Designing a minibinder for Saccharibacillus thioredoxin

The target was the thiol reductase thioredoxin from Saccharibacillus.

Target sequence: MRETTEKELGGWIEAGERQIIVFGHTPFCGTCKAARRMLEVVEQMRSDIDIYALDLNFAPAFIERYRIGSTPSLSVFEPGNREPRTVYAMRSVPRLLDFIEDSAG

Starting binder sequence: SKEEKARILFKLNREMLEAYKRGEFAANPPDPNNPYGFLPPSSRPKPYTLEDLKEYMRDIKEYLKR

This is the structural model for those sequences.
């Protein structure tokens, strides 16, 4: 899972050329460590899924613009859509796969 | 394959149980580099518990039946 910055994400989201999946995390967050392990397995199981990790300590504009209300968070930006679908319940790999694949957002 | 997916998911389950036993998923100490000004007080991360691990195992079993 690649680390990124809110500046890089902003450019990719504005371009809107592909799906962008963002894992919002903070250091010393136990549930973030569990979520990271699960999301790394999501990437292992689906080579077409790339997830970017964002340290929310250094992402105040991202938090404000997209109303990130908790950590960990998973935000999915579909191509051409600047409003994400966001979930905070990192229950399991199957549930995360279902969330990422849900086109109803 | 289904067998490969099962190996990956059950391996993760074993690894998460071991990490839980080591205390990796406990509630976090305060983060000195995050003054909490960016997140509302109600957004504090919850610990990942043994009940969460039981739910994960149930989800894996259900997924593998698909």
């Amino acid at each position: 899972m690649r680390e990124t910055t809110e500046k890089e994400l902003g450019g990719w989201i504005e371009a809107g050329e592909r799906q962008i999946i963002v894992f919002g995390h903070t250091p010393f967050c136990g549930t973030c460590k569990a979520a990271r392990r699960m999301l790394e397995v999501v990437e292992q199981m689906r080579s077409d899924i790339d997830i970017y990790a964002l340290d929310l300590n250094f992402a105040p504009a991202f938090i404000e613009r997209y109303r990130i209300g908790s950590t960990p968070s998973l935000s999915v930006f579909e191509p051409g859509n600047r409003e994400p679908r966001t979930v905070y319940a990192m229950r399991s790999v199957p549930r995360l796969l279902d969330f990422i694949e849900d086109s109803a957002g | 394959s289904k067998e490969e997916k099962a190996r990956i998911l059950f391996k993760l389950n074993r690894e998460m149980l071991e990490a839980y036993k080591r205390g990796e998923f406990a509630a976090n100490p305060p983060d000195p580099n995050n003054p909490y000004g960016f997140l509302p007080p109600s957004s504090r991360p919850k610990p990942y518990t043994l009940e969460d691990l039981k739910e994960y195992m149930r989800d894996i079993k259900e997924y593998l039946k698909r």

All structures and binding outcomes described here were predicted by computation, and none was measured.

The first variant, M16I+F25V+Y48L, changed three binder residues around target A34. M16 in helix 1 also touched target M38, loop residue F25 met target K33 and R37, and loop residue Y48 met target T31 and M38. It scored below the starting design and had no reliable pose. The smaller side chains may have covered this target helix less well.

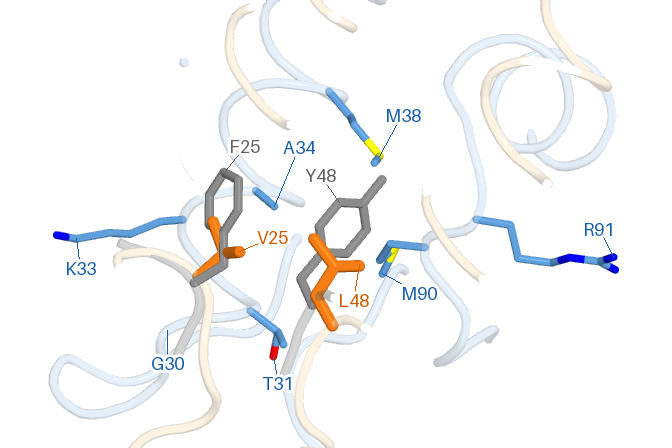
F25V and Y48L near target K33, A34 and M38, with old side chains gray, new ones orange and target residues blue. Here and below, any dashes link polar atoms that lie close in one sampled model; the description keeps to bonds found in a majority of the models.

L9V shortened a helix 1 leucine that rested against target M45 and V93. Predicted affinity decreased. The binder could not be placed confidently, but valine probably fell short of this hydrophobic patch.

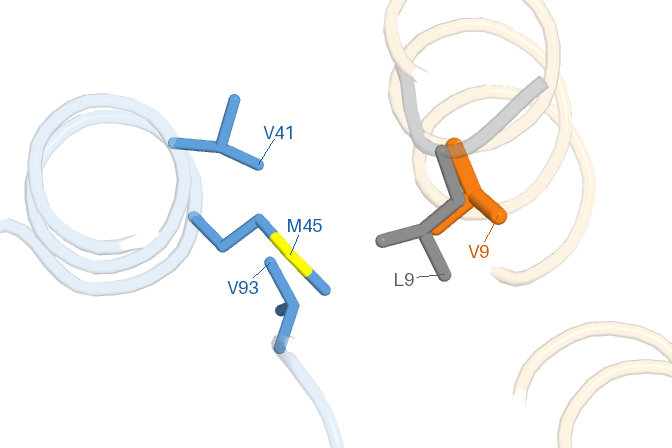
L9V beside target V41, M45 and V93.

R14D reversed a charge on helix 1, at a position without steady target contact. The variant scored level with the running best and was not kept. Aspartate likewise found no partner, which may explain the tolerance.

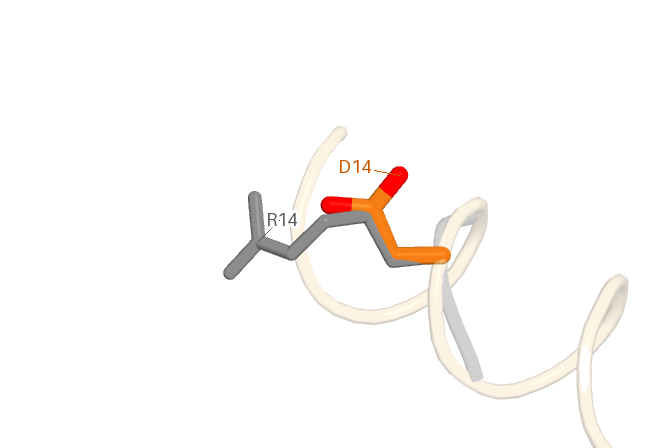
R14D, with no target residue nearby.

R22Y+A26L+P45L replaced a helix 1 arginine near the like-charged target R37, a loop alanine grazing target G30, and a loop proline against target C29 and T71. It came out far behind in the prediction, without a dependable pose. Losing proline's rigidity could have outweighed any relief of repulsion.

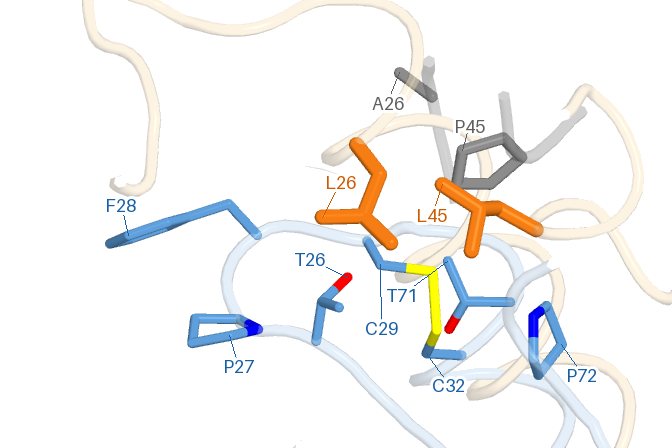
P45L and A26L overlaid on the earlier pose, near target F28, C29 and T71.

In A26L+L39T+Y48M, all loop mutations, A26 had grazed target G30, L39 had touched target T71, and Y48 had covered target T31, A34 and M38. The variant scored below the running best. L26 still made only glancing contact, T39 had no steady partner, and M48 merely brushed tyrosine's former neighbours, suggesting that lost packing was the cost.

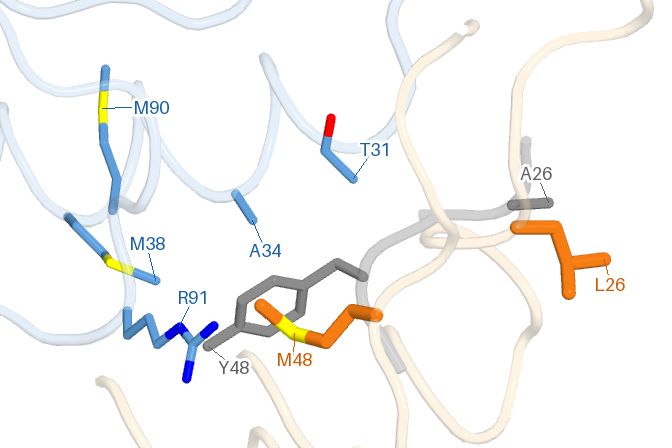
Y48M and A26L with target T31, A34 and M38.

I60L moved the branch point of a helix 2 side chain that lightly touched target P94. Predicted affinity decreased sharply, and no reliable pose emerged. So faint a contact did not explain so large a loss.

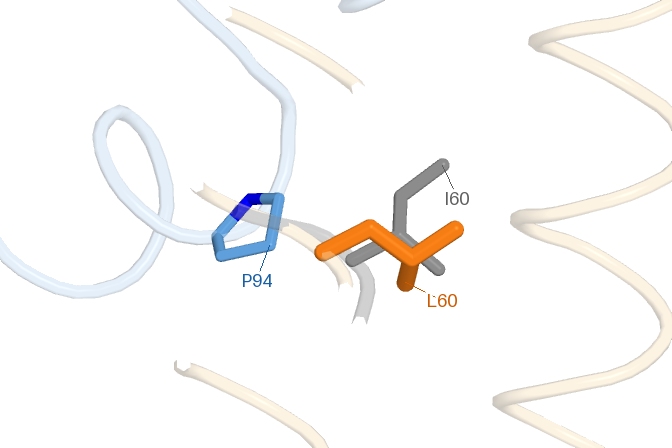
I60L next to target P94.

F38P+D59E+K61P altered a loop phenylalanine lying on target P60 and I63, and two helix 2 residues. D59 had formed salt bridges with target R91 and R95 and a hydrogen bond with target S92, while K61 had no steady partner. The variant scored far below the running best, its placement uncertain. Glutamate may have overreached, or either proline may have distorted the backbone.

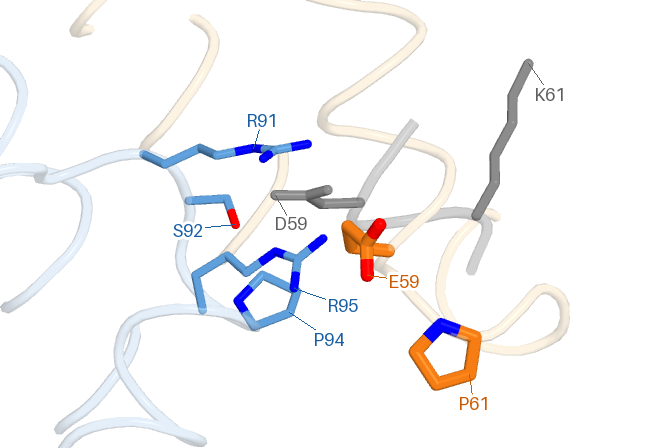
D59E and K61P overlaid on the earlier pose, near target R91, S92 and R95.

K61I put a hydrophobic side chain in place of that same unengaged helix 2 lysine. Predicted affinity was essentially unchanged, and the mutation was left behind. Isoleucine also stayed clear of the target, so the charge here seemed dispensable.

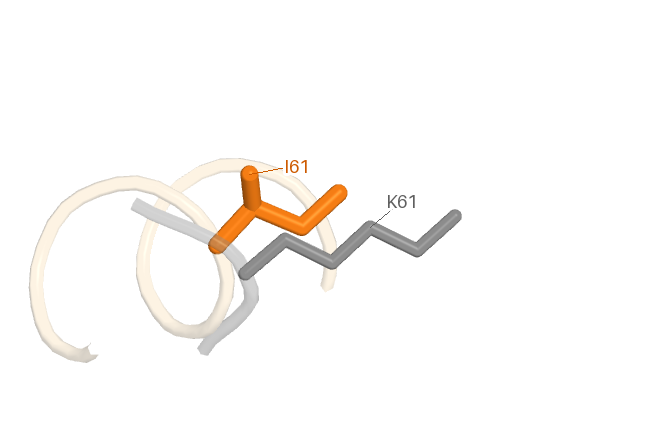
K61I, with no target residue in range.

E24Q neutralized a loop glutamate that touched target K33 and formed a salt bridge with target R37. It scored about even with the running best, which stayed in place. Glutamine only skimmed target G30 and K33, but binder E15 took over the bridge to target R37, perhaps compensating.

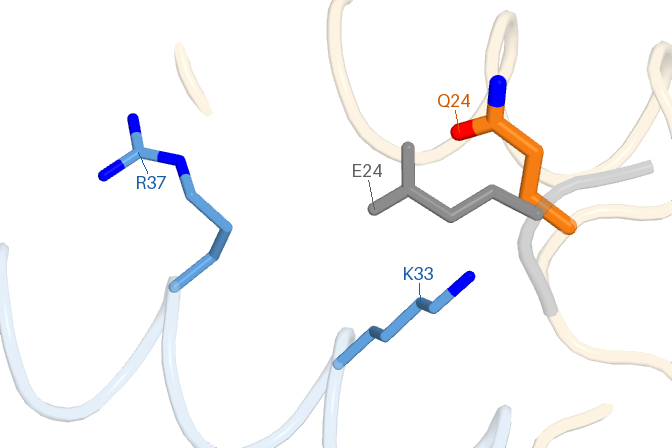
E24Q beside target K33 and R37.

E15Q+N28Y+D59G changed a helix 1 residue grazing target R37, a loop asparagine hydrogen-bonded to the backbone of target F28, and the aspartate engaging target R91, S92 and R95. The prediction put it far behind, with no trustworthy pose. Glycine could supply none of aspartate's side-chain bonds, one plausible cause among several.

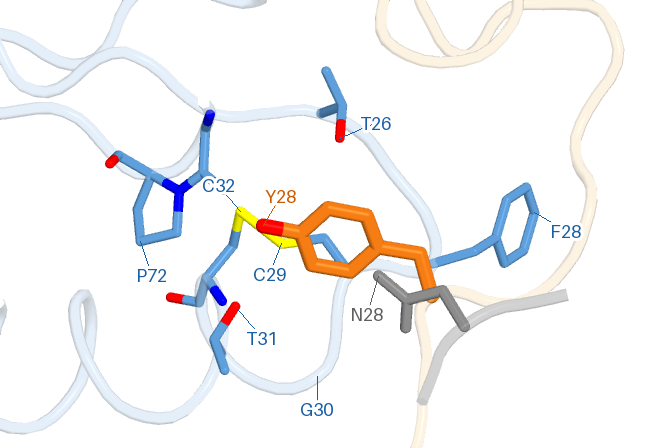
N28Y overlaid on the earlier pose, near target F28, C29 and G30.

L12F+A19D+F38L replaced a helix 1 leucine set against target R37, M38 and V41, an alanine just reaching target R37, and the loop phenylalanine on target P60 and I63. Predicted affinity decreased. F12 added target V93, D19 formed a salt bridge with target R37, and L38 kept both partners. However, binder M16 lost target M38, so the larger ring may have displaced existing packing.

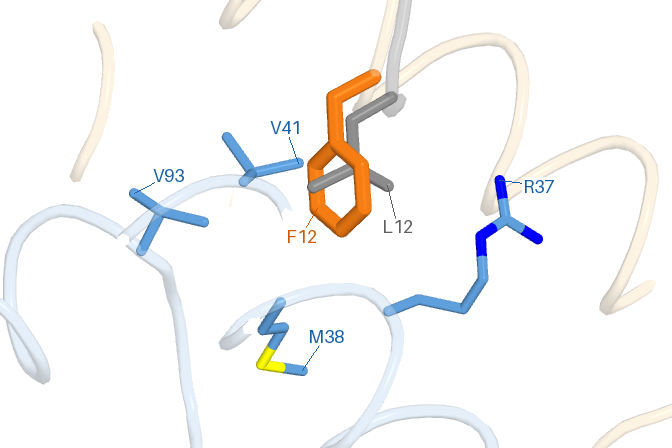
L12F among target R37, M38, V41 and V93.

E24P+E55D+Y63F changed the loop partner of target K33 and R37, plus two helix 2 residues: E55, which grazed target R91, and Y63, which lay on target M45 and P94. It scored far below the running best and could not be placed reliably. A constrained loop or the missing tyrosine hydroxyl might have been responsible.

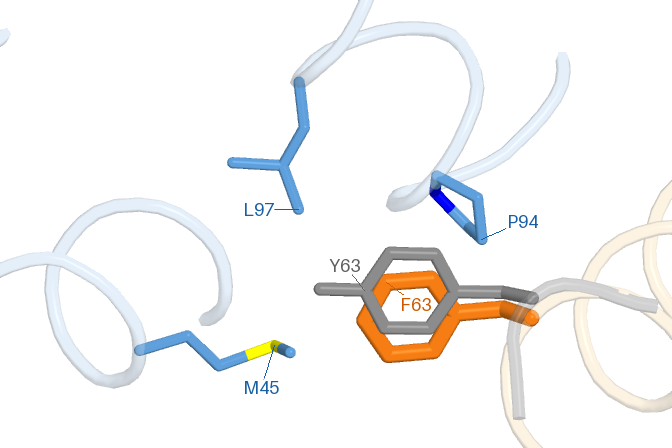
Y63F beside target M45, P94 and L97.

Y56Q exchanged a helix 2 tyrosine resting on target S92 and V93 for a slimmer amide. Predicted affinity increased greatly, and this variant became the running best. Glutamine touched target M38 and S92 and hydrogen-bonded to the backbone of target V93. Binder Y48 gained a hydrogen bond to the backbone of target R91, while binder D59 and I60 settled against target P94. The amide probably satisfied a backbone group while letting the helix sit more snugly.

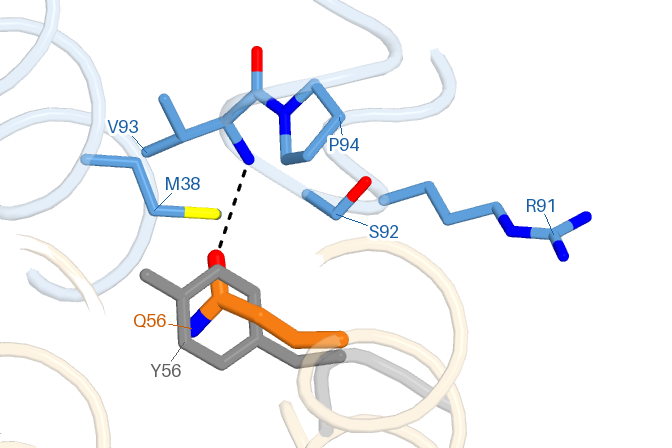
Y56Q with target M38, S92, V93 and P94.

N34Y+S43H+Q56L, built on that design, replaced a loop asparagine grazing target N57, a loop serine hydrogen-bonded to target G69 and S70, and the glutamine bonded to target V93. It came out behind in the prediction. Y34 met target F28, and H43 bonded to the backbone of target I68 and G69. L56 kept only target M38, consistent with a need for hydrogen bonding there.

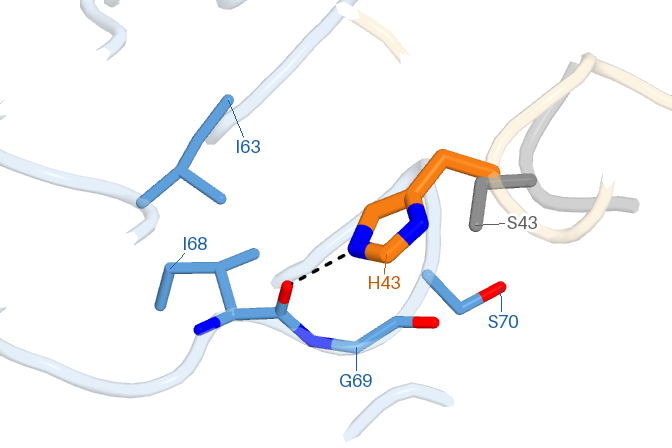
S43H near target I68, G69 and S70, with the old binder overlaid on the new pose.

E15D+A19S+D59P altered two helix 1 residues at the fringe of target R37, and the aspartate now engaging target S92, P94 and R95. Predicted affinity decreased steeply, leaving no dependable pose. Proline removed the charge and probably disturbed helix 2.

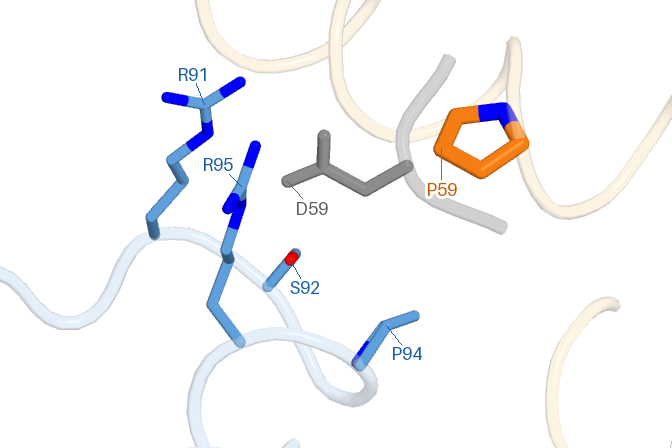
D59P overlaid on the earlier pose, near target S92, P94 and R95.

M16I+K46G+D59V changed the same aspartate, the methionine on target A34 and M38, and a loop lysine whose backbone bonded to target T31. The variant scored far below the running best, with its placement unresolved. Every replacement of D59 had accompanied a large loss, suggesting that both its charge and length mattered, although it was never mutated alone.

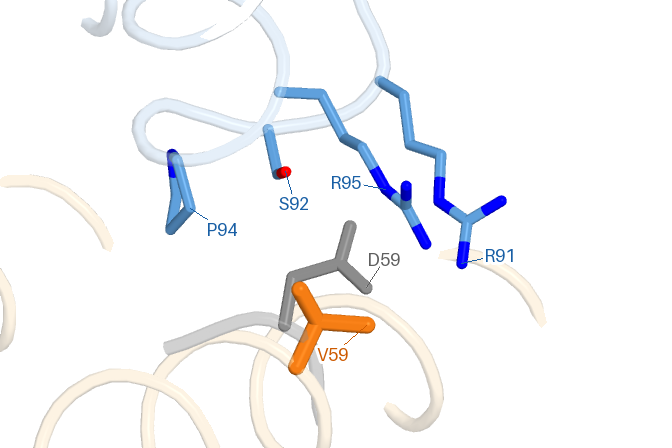
D59V overlaid on the earlier pose, near target R91, S92 and R95.

K5S+N28G+Y48A trimmed a helix 1 lysine on target M45, the asparagine bonded to target F28, and the tyrosine spanning target T31, A34, M38 and R91. It finished far behind in the prediction. G28 bonded to target F28 through its backbone, but S5 and A48 only brushed target M45 and T31, respectively. Losing tyrosine's ring and hydrogen bond likely contributed.

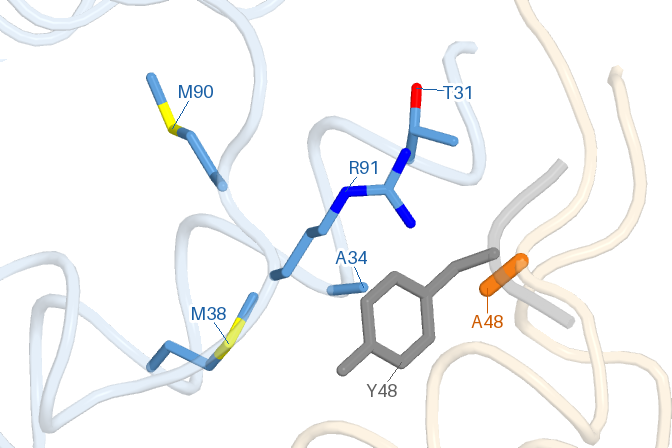
Y48A with target T31, A34, M38 and R91.

A19D+Q56N+K61P changed the alanine near target R37, the glutamine touching target M38, S92 and V93, and the unengaged helix 2 lysine. A large decrease in predicted affinity followed. D19 again bridged to target R37, and N56 kept the bond to target V93, but both N56 and binder L12 lost target M38. The shorter amide or a helix-breaking proline could have accounted for the drop.

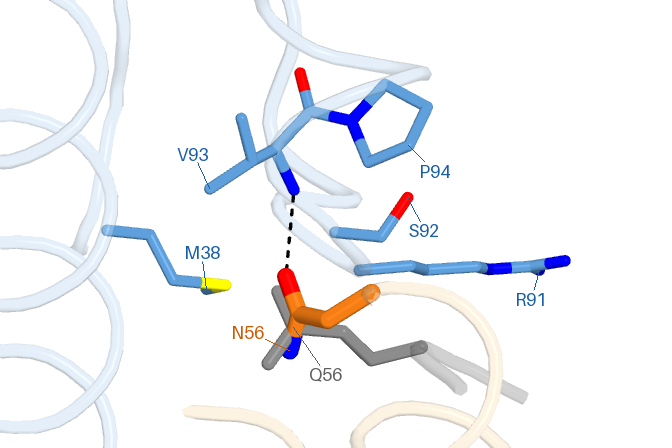
Q56N beside target M38, S92 and V93.

N13Q+R14D+L39P replaced two helix 1 residues without steady target contacts and a loop leucine that by then only skimmed target I63, I68 and T71. It scored above the running best, and all three mutations were kept. Q13 and D14 stayed unengaged, P39 rested on target T71, and binder F38 gained target I68 and G69, although some other loop contacts were lost. Proline may have shaped the loop favorably, but no variant isolated it.

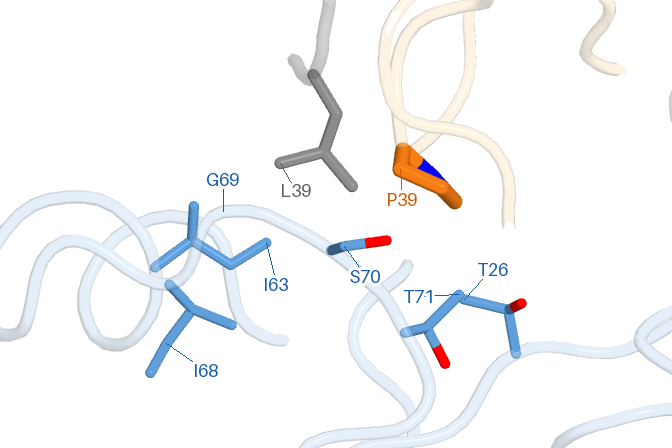
L39P near target I63, I68, G69 and T71.

The best design overall carried N13Q+R14D+L39P+Y56Q and scored far above the start, with a confidently predicted interface.

Final binder sequence: SKEEKARILFKLQDEMLEAYKRGEFAANPPDPNNPYGFPPPSSRPKPYTLEDLKEQMRDIKEYLKR

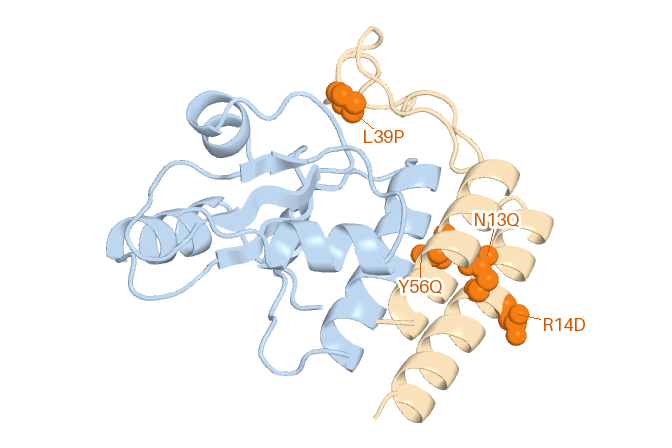
The final complex, with the target pale blue, the binder pale orange and the mutated side chains as orange spheres.

The predictions favored hydrophobic side chains at binder positions 8, 9, 12 and 16 along the target helix from A34 to M45, flanked by aromatics at binder positions 25, 48 and 63. Near target S92 to R95 they favored polar groups of suitable length: glutamine at binder position 56, the clearest single gain, and apparently aspartate at 59. Isoleucine at 60 suited target P94, and phenylalanine at 38 with proline at 39 suited the target loop from I68 to T71.

Binder positions 14, 24 and 61 tolerated the single mutations tried. The predictions disfavored valine at 9 and leucine at 60 and, on the weaker evidence of combined mutations, smaller residues at 48, leucine or asparagine at 56, and prolines in helix 2.